# Antibody Fv variants against a Chloroflexota transcriptional repressor

The target was a transcriptional repressor from Chloroflexota: MSCEGDLAEELRELGFRVTPQRRVILHILLHANTHLTPTQVYEQAHEALPGLTETTVYRTLEFLAQAGLAQIAFSGNSKRAYEISDHDHHHLICQKCGKGIEIPHAKLEALFADLEASANFQLTHNHITFLGLCPACQAD

The starting Fv, with heavy (HC) and light (LC) chains each numbered sequentially: VH: QVQLVQSGAEVKKPGASVKVSCKASGYTNDDNALHWVRQAPGQGLEWMGYIFPDDGETKYNEKFKGKATMTSDTSASTAYMELSSLRSDDTAVYYCARYDVDSPVGFHYWGQGTTVTVSS VL: DIVMTQSPSTLSASVGDRVTITCKASQSIRRQLAWYQQKPGKAPKLLISDASNLESGVPSRFSGSGSGTEFTLTISSLQPDDFATYFCQQYRTGTFTFGQGTKLEIK

Predicted structure:
């Protein structure tokens, strides 16, 4: 797990300033157990930086995703969400309790190949979230 | 509009030094790094390093450490790169380049290039 | 350092052709890849970022794709203005590296 200081240094190594909003948003993503929407990030970031706008949060999340420090995920409602970059994984999320499991990309390679072949699509970078019920929530 | 304007071409003999300048205009104060990139004749591009103009912090590609020295003069909005102990294989076009303010996705702004020719 | 290898080194094509240039990275760079166009005597011009995002003002006949270690730049229908040299560049690490270039020549 990269610490907050390591991620800020990665930005500086790429030749960018580590602004207060960039640092705060990286901190929020680093300590999340799941991906966060821009609104969710804003709610936490605003507490640390009261003058921060939701527009600035969204712009910062896109900047971090483009820099490779964050990655874009989609929730079950097709809302755009963000998490700290970790390559080669996808998510299973319990719709009832929010429990998450990471899926290695390797488990989905055959599926992606089949989709490309059958649909004549070239799939680009995808980060998939599957929604369902965890074992505990199935018992309810 | 952001512009990067570089100093003119230089012809040098082996063993000499040269100092290339890059003057920035058309933007206020983003303080992101200014990068230097070289292109030898008929060759590809090589990243040489960067300097943060506001505090002078540098990072060098190890290949050019000891060959290149980057400095800046904030009052003149100008960055400099000095090449020392020139050899014939230092013959190249030298570019300054930088990102757009909030765009971490490649060099959006380039100087016109400065040709340095090292010949006996 | 991450080595970027382009192919082909030279490509001859006619106006109207579809061309594809590839770029391979020695290790995964995810999507942190840019494509540049350079005409003789000019500085490089950024065309595509994040592997597939067209920069403002770049014609829609240009497209990029790929992730991880293999990337492509495609020009769907060549125009006279497209004859130039093309470079890929990774920005996954702070020691940036470029491909060696692909010269696109008129046939």
């Amino acid at each position: 797990m990269s610490c907050e200081g390591d991620l800020a240094e990665e930005l500086r190594e790429l030749g960018f300033r580590v602004t207060p909003q960039r640092r705060v948003i990286l901190h929020i993503l680093l300590h999340a157990n799941t991906h966060l929407t821009p609104t969710q990030v804003y709610e936490q970031a605003h507490e640390a930086l009261p003058g921060l706008t939701e527009t600035t949060v969204y712009r910062t999340l896109e900047f971090l995703a483009q820099a490779g420090l964050a990655q874009i995920a989609f929730s079950g409602n097709s809302k755009r969400a963000y998490e700290i970059s970790d390559h080669d994984h996808h998510h299973l999320i319990c719709q009832k309790c929010g429990k998450g499991i990471e899926i290695p990309h390797a488990k989905l390679e055959a599926l992606f190949a089949d989709l490309e072949a059958s649909a004549n699509f070239q799939l680009t970078h995808n980060h998939i979230t599957f929604l369902g019920l965890c074992p505990a929530c199935q018992a309810d | 509009q952001v512009q990067l304007v570089q100093s003119g071409a230089e012809v040098k003999k082996p063993g000499a030094s040269v100092k290339v300048s890059c003057k920035a205009s058309g933007y206020t104060n983003d303080d992101n790094a200014l990068h230097w990139v070289r292109q030898a004749p008929g060759q590809g591009l090589e990243w040489m390093g960067y300097i943060f103009p506001d505090d002078g912090e540098t990072k060098y590609n190890e290949k050019f450490k000891g060959k290149a020295t980057m400095t800046s003069d904030t009052s003149a909005s100008t960055a400099y790169m000095e090449l020392s102990s020139l050899r014939s294989d230092d013959t190249a076009v030298y570019y300054c380049a930088r990102y757009d303010v909030d765009s971490p996705v490649g060099f959006h702004y380039w100087g016109q290039g400065t040709t340095v020719t090292v010949s006996s | 350092d991450i080595v970027m290898t382009q192919s082909p080194s030279t490509l001859s094509a006619s106006v109207g052709d579809r061309v594809t240039i590839t770029c391979k990275a020695s290790q995964s760079i995810r999507r942190q890849l840019a494509w540049y166009q350079q005409k003789p005597g000019k500085a490089p011009k950024l065309l595509i970022s994040d592997a597939s995002n067209l920069e403002s003002g770049v014609p829609s006949r240009f497209s990029g794709s790929g992730s991880g270690t293999e990337f492509t730049l495609t020009i769907s229908s060549l125009q006279p203005d497209d004859f130039a040299t093309y470079f890929c560049q990774q920005y996954r690490t702070g020691t940036f590296t470029f491909g060696q270039g692909t010269k696109l020549e008129i046939k």

Nothing was measured, and all structures and effects on binding are a model's predictions.

## Around the target's Gly15 loop

Trial 1 put leucine in place of HC Ala33, which lay against target Gly15 and shared a backbone hydrogen bond with it. The swap was predicted to weaken affinity greatly, and the starting design remained the parent sequence, the best so far and the basis of the next trial. The variant could not be placed reliably on the target. Because a backbone hydrogen bond requires close approach, there was probably no room for leucine.

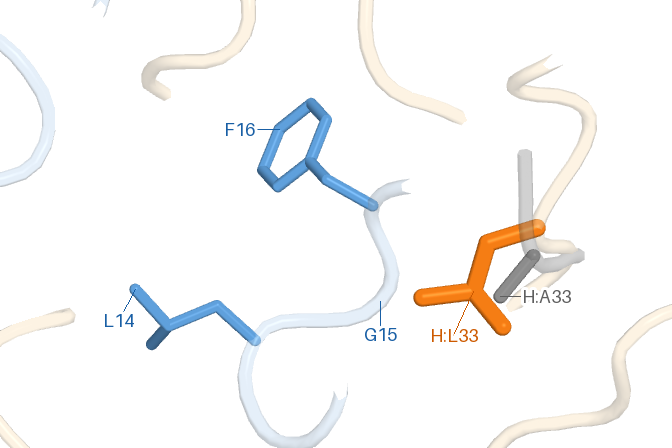
Leucine (orange) in place of HC Ala33 (gray), overlaid on the earlier pose, with target Leu14, Gly15 and Phe16 (blue). Throughout, dashed lines are the polar contacts of just the one model drawn; the text counts only contacts that most of the models share.

Trial 2 combined threonine in place of HC Tyr99 with alanine in place of HC Pro104. Both old residues touched target Phe16, and the proline also met target Phe63, Gln66 and Ala67. The variant was predicted to bind better and became the parent sequence. The smaller residues kept those contacts, and the HC Ala104 backbone hydrogen-bonded to target Gln66. Target Arg22 exchanged its salt bridge with HC Asp102 for hydrogen bonds to HC Asp31 and Asn32. Replacing proline frees a backbone NH, which may have helped, but neither swap was tested alone.

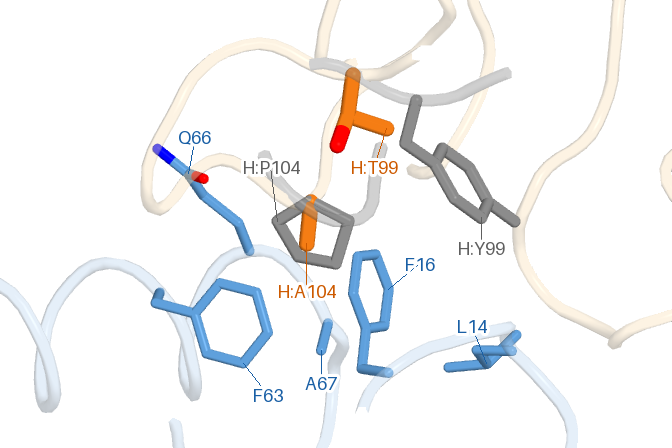
Alanine in place of HC Pro104 and threonine in place of HC Tyr99, with target Leu14, Phe16, Phe63, Gln66 and Ala67.

Trial 3 introduced tryptophan in place of HC Asp31 and leucine in place of LC Gly94. The aspartate touched target Arg17 and Thr19, and its backbone hydrogen-bonded to target Arg17 and Arg22; the glycine grazed target Glu13 and Leu14. Modelled binding was far looser than that of the parent sequence. The tryptophan only brushed target Arg17, which also lost its contacts with HC Phe52 and Asp55, while the leucine stayed peripheral. The bulky ring may have disturbed the fit around that arginine.

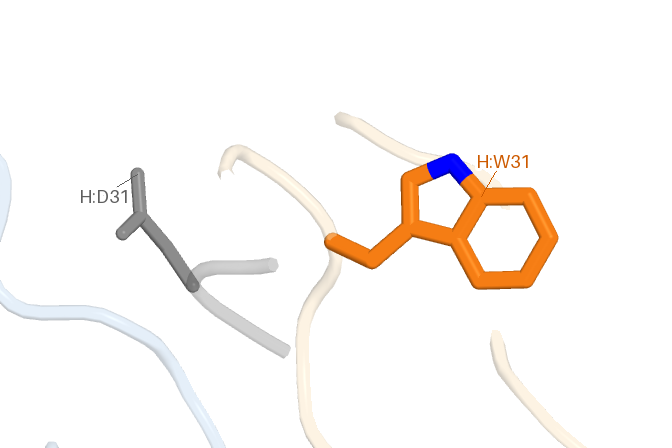
Tryptophan in place of HC Asp31, with the earlier binder overlaid on the new pose.

Trial 4 tested isoleucine in place of HC His35, which had only marginal contact with target Leu14. Predicted affinity fell sharply, and no dependable bound structure emerged. So slight a contact does not explain the loss, although the histidine may have supported the neighbouring binding loops.

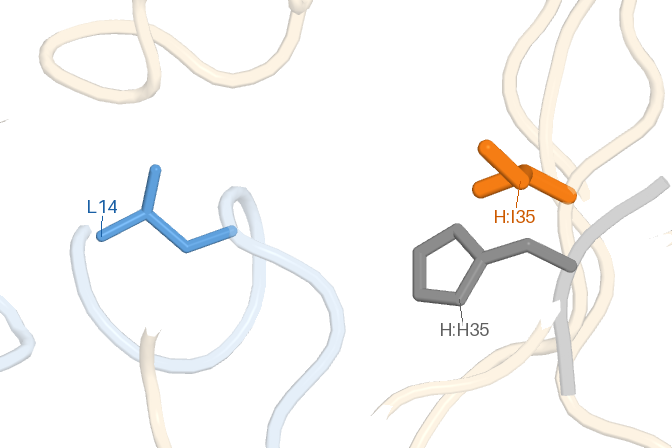
Isoleucine in place of HC His35, with target Leu14.

## The light chain side of the interface

Trial 5 examined leucine in place of LC Gly94 alone, at the fringe of target Glu13 and Leu14. This variant was expected to bind worse. The leucine gained no firm contact, and HC Asp31 lost its backbone hydrogen bonds, although HC Asn32 and Tyr50 formed new bonds to the target backbone. The LC loop may have depended on glycine's small size or flexibility. The larger loss in trial 3 suggested that the tryptophan had done additional harm.

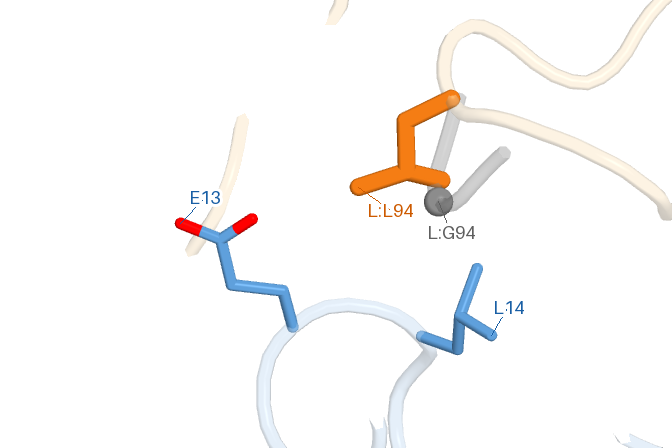
Leucine in place of LC Gly94, with target Glu13 and Leu14.

Trial 6 paired phenylalanine in place of HC Asn29 with tyrosine in place of LC Gln32. The asparagine had no persistent target contact, whereas the glutamine hydrogen-bonded to the backbone of target Ala67. Computed binding was much looser than that of the parent sequence, and the pose was too uncertain to interpret. Tyrosine may have been too large to reproduce the glutamine's bond, or phenylalanine may have distorted its own loop.

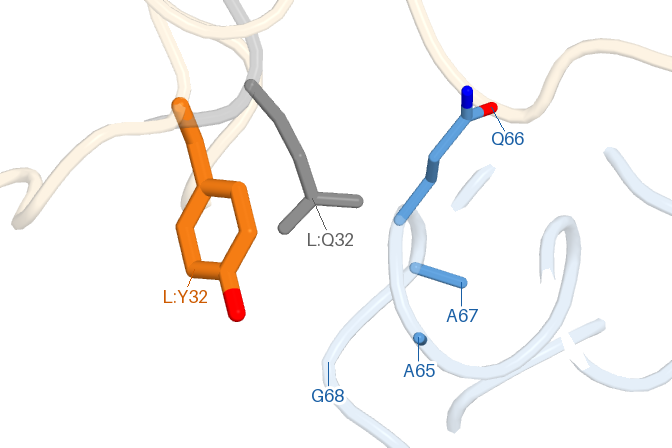
Tyrosine in place of LC Gln32, with target Ala65, Gln66, Ala67 and Gly68.

Trial 7 put tyrosine in place of LC Arg92 and alanine in place of LC Gly94. The arginine formed a salt bridge with target Glu10, and the glycine skimmed target Glu13 and Leu14. Together the swaps weakened predicted affinity. The tyrosine scarcely reached target Leu14, while the alanine settled against target Glu13. Losing the salt bridge may have mattered, but HC Asp31 also lost its backbone bonds, as in trial 5, so replacing the glycine was another plausible cause.

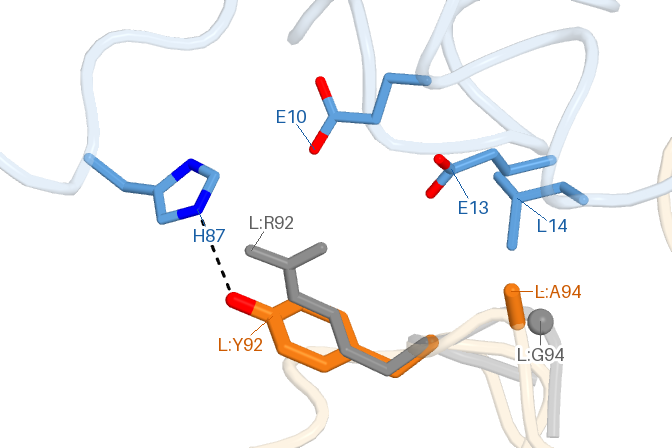
Tyrosine in place of LC Arg92 and alanine in place of LC Gly94, with target Glu10, Glu13, Leu14 and His87.

## Near target Arg22 and Gln66

Trial 8, still built on the trial 2 design, introduced aspartate in place of HC Asn32 and arginine in place of HC Ser103. The asparagine touched target Phe16 and hydrogen-bonded to target Arg22; the serine grazed target Phe16, Phe63 and Gln66. The variant was predicted to bind better and was carried forward. The aspartate stayed against target Phe16, bonded to the backbone of target Arg17 and formed a salt bridge with target Arg22. The arginine only brushed target Gln66. A carboxylate plausibly suited this basic patch, though the trial did not separate the swaps.

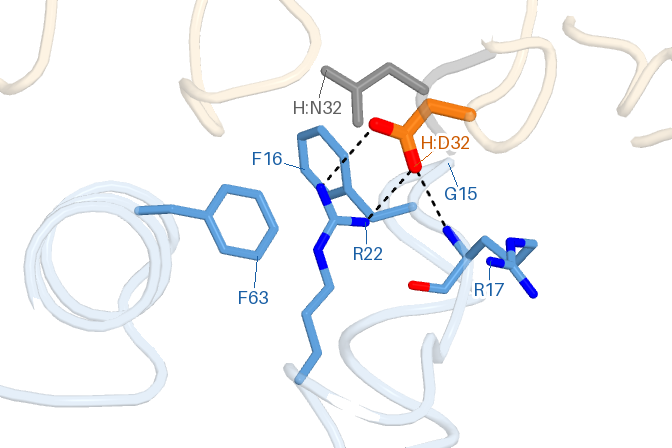
Aspartate in place of HC Asn32, with target Gly15, Phe16, Arg17, Arg22 and Phe63.

Trial 9 tested tyrosine in place of HC Ala104 and asparagine in place of LC Gln32. In the parent sequence's model, the alanine lightly touched target Gln66, while the glutamine bonded to that residue's backbone and rested on target Ala67. Binding was computed to be looser. The tyrosine added no contact, and the asparagine only skimmed target Gln66 and Ala67. The shorter amide probably fell short of the backbone, although the ring may also have fitted poorly.

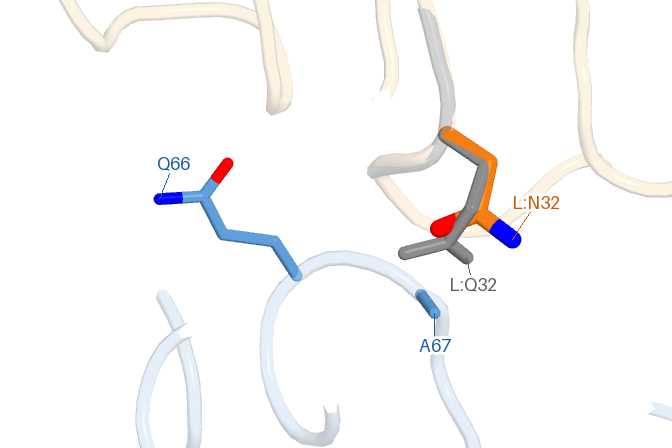
Asparagine in place of LC Gln32, with target Gln66 and Ala67 and the earlier binder overlaid on the new pose.

Trial 10 put glycine in place of HC Asp100, which had no lasting contact with the target. The swap improved predicted affinity and joined the parent sequence. Glycine made no steady contact either, but HC Asp30 and Asp102 gained salt bridges to target Arg22, while HC Asp31 released target Arg17. The effect was presumably indirect, with added flexibility or the removal of a charge letting the loop settle differently.

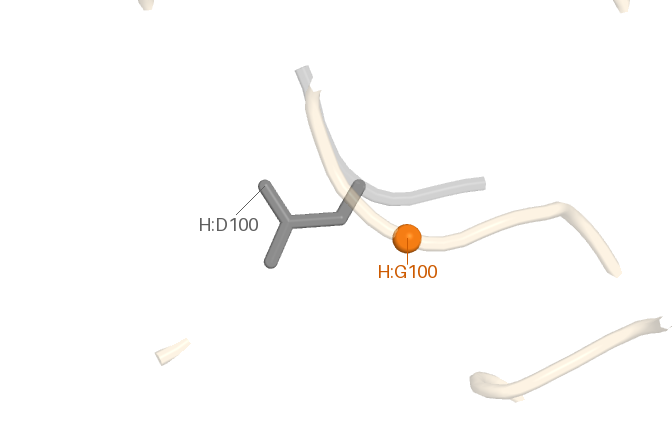
Glycine in place of HC Asp100.

## Target Gly15 and the surrounding arginines

Trial 11 combined asparagine in place of HC Ala33 with leucine in place of LC Arg30. The alanine still held target Gly15 backbone to backbone, and the arginine grazed target Gly68. The variant was expected to bind far worse. The asparagine hydrogen-bonded to target Gly15, but the original backbone pairing was gone; the leucine lay against target His87. Together with trial 1, this suggested little room at HC position 33, although the LC swap may have contributed.

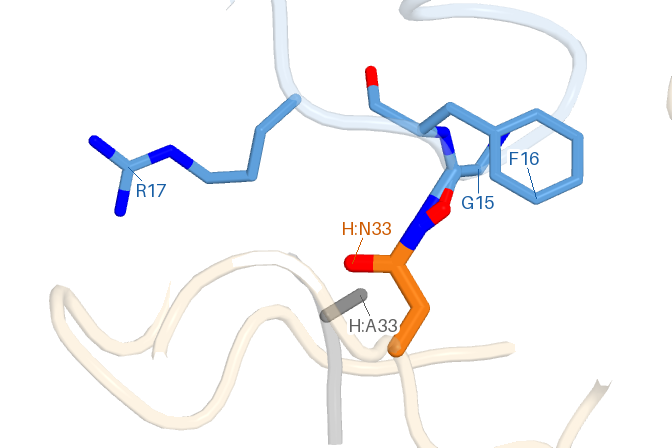
Asparagine in place of HC Ala33, with target Gly15, Phe16 and Arg17.

Trial 12 introduced threonine in place of HC Asp54 and glutamate in place of HC Asp102. These aspartates formed salt bridges with target Arg17 and Arg22, respectively, and the latter also touched target Arg59. Modelled binding was looser than that of the parent sequence. Neither replacement kept its salt bridge, and those from HC Asp30 to target Arg22 and HC Asp55 to target Arg17 also disappeared. Poorer charge pairing was the likely cause, and glutamate's failure to bridge suggested that geometry mattered as well as charge.

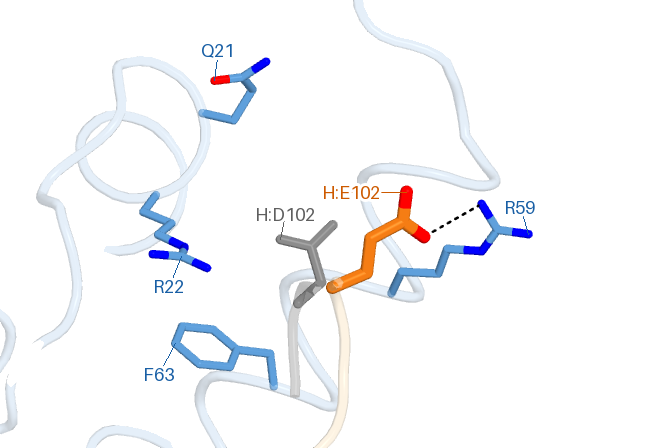
Glutamate in place of HC Asp102, with target Gln21, Arg22, Arg59 and Phe63.

Trial 13 put glycine in place of HC Asp55 and aspartate in place of LC Arg92. HC Asp55 bridged target Arg12 and Arg17, while LC Arg92 now only brushed target Leu14. The swaps left predicted affinity about as it was and were not kept. The glycine made no steady contact, the new aspartate stayed marginal, and HC Asp30 and Asp54 lost their salt bridges, while LC Arg30 bonded to the backbone of target Gly68. The contacts did not explain why those losses cost so little.

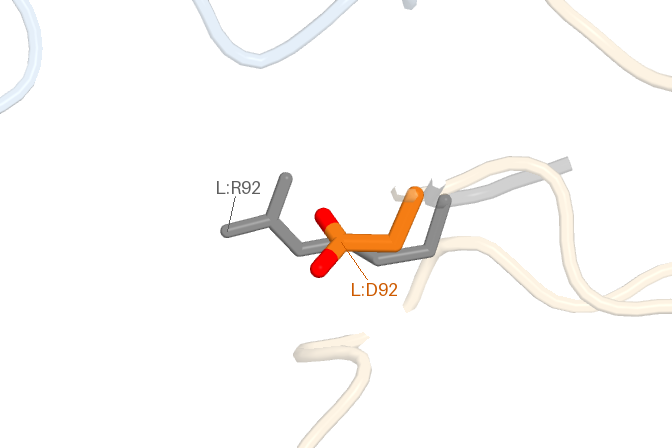
Aspartate in place of LC Arg92.

Trial 14 restored serine in place of HC Arg103, which lightly touched target Phe16, Phe63 and Gln66. The variant was predicted to bind worse. The serine's backbone bonded to target Gln66 and HC Val105 gained packing, but HC Asp30 and Asp102 lost their bridges to target Arg22, and HC Ala104 left target Phe16. The arginine therefore appeared useful in this background, perhaps by shaping its loop.

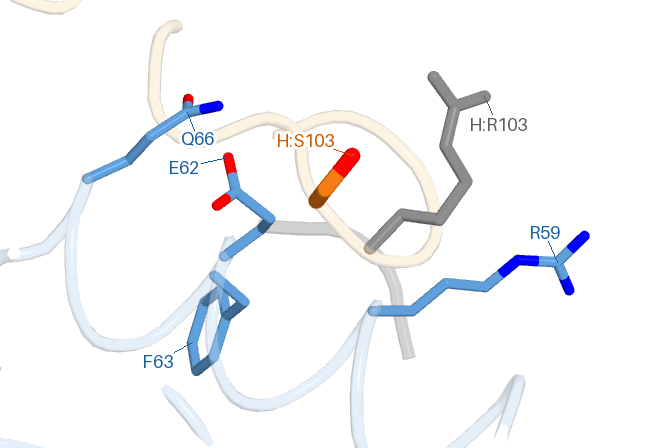
Serine in place of HC Arg103, with target Arg59, Glu62, Phe63 and Gln66.

## The interface as a whole

The best design came from trial 10 and was predicted to bind far better than the start. It carried the new HC residues Asp32, Thr99, Gly100, Arg103 and Ala104, with the LC unchanged.

Its sequence was: VH: QVQLVQSGAEVKKPGASVKVSCKASGYTNDDDALHWVRQAPGQGLEWMGYIFPDDGETKYNEKFKGKATMTSDTSASTAYMELSSLRSDDTAVYYCARTGVDRAVGFHYWGQGTTVTVSS VL: DIVMTQSPSTLSASVGDRVTITCKASQSIRRQLAWYQQKPGKAPKLLISDASNLESGVPSRFSGSGSGTEFTLTISSLQPDDFATYFCQQYRTGTFTFGQGTKLEIK

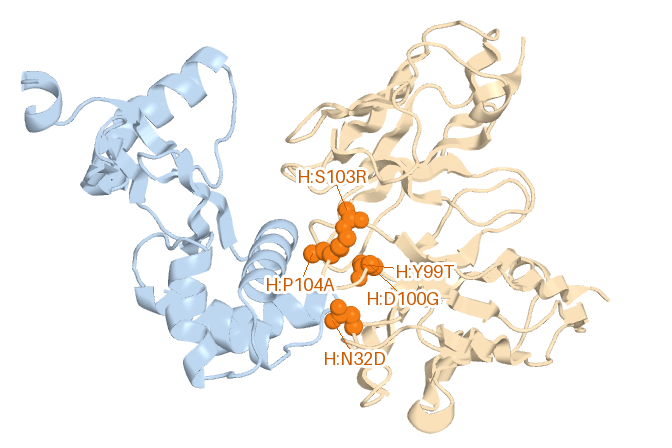
The final complex, with the target pale blue, the binder pale orange and side chains that differ from the start as orange spheres.

The predictions favored a close fit around target Gly15 and Phe16. Small HC Ala33 paired with the target backbone, flanked by aromatic HC Tyr50 and Phe52, while compact HC Thr99 and Ala104, introduced together, met target Phe16. Nearby, HC Val105 and the long amide of LC Gln32 engaged target Gln66, LC Phe96 covered target Leu14, and HC Lys59 paired with target Glu13.

Around this centre, the predictions favored acidic side chains: HC Asp30, Asp32 and Asp102 facing target Arg22, and HC Asp54, Asp55 and Glu57 facing target Arg12 or Arg17, although HC Asp55 was dispensable in a paired swap. They also favored glycine at HC 100 and LC 94, arginine at HC 103 and histidine at HC 35, despite little direct contact. They weighed against larger residues at HC 33 or LC 94 and tryptophan at HC 31 and, less certainly because the swaps were paired, against replacing LC Gln32, HC Asp54 or HC Asp102.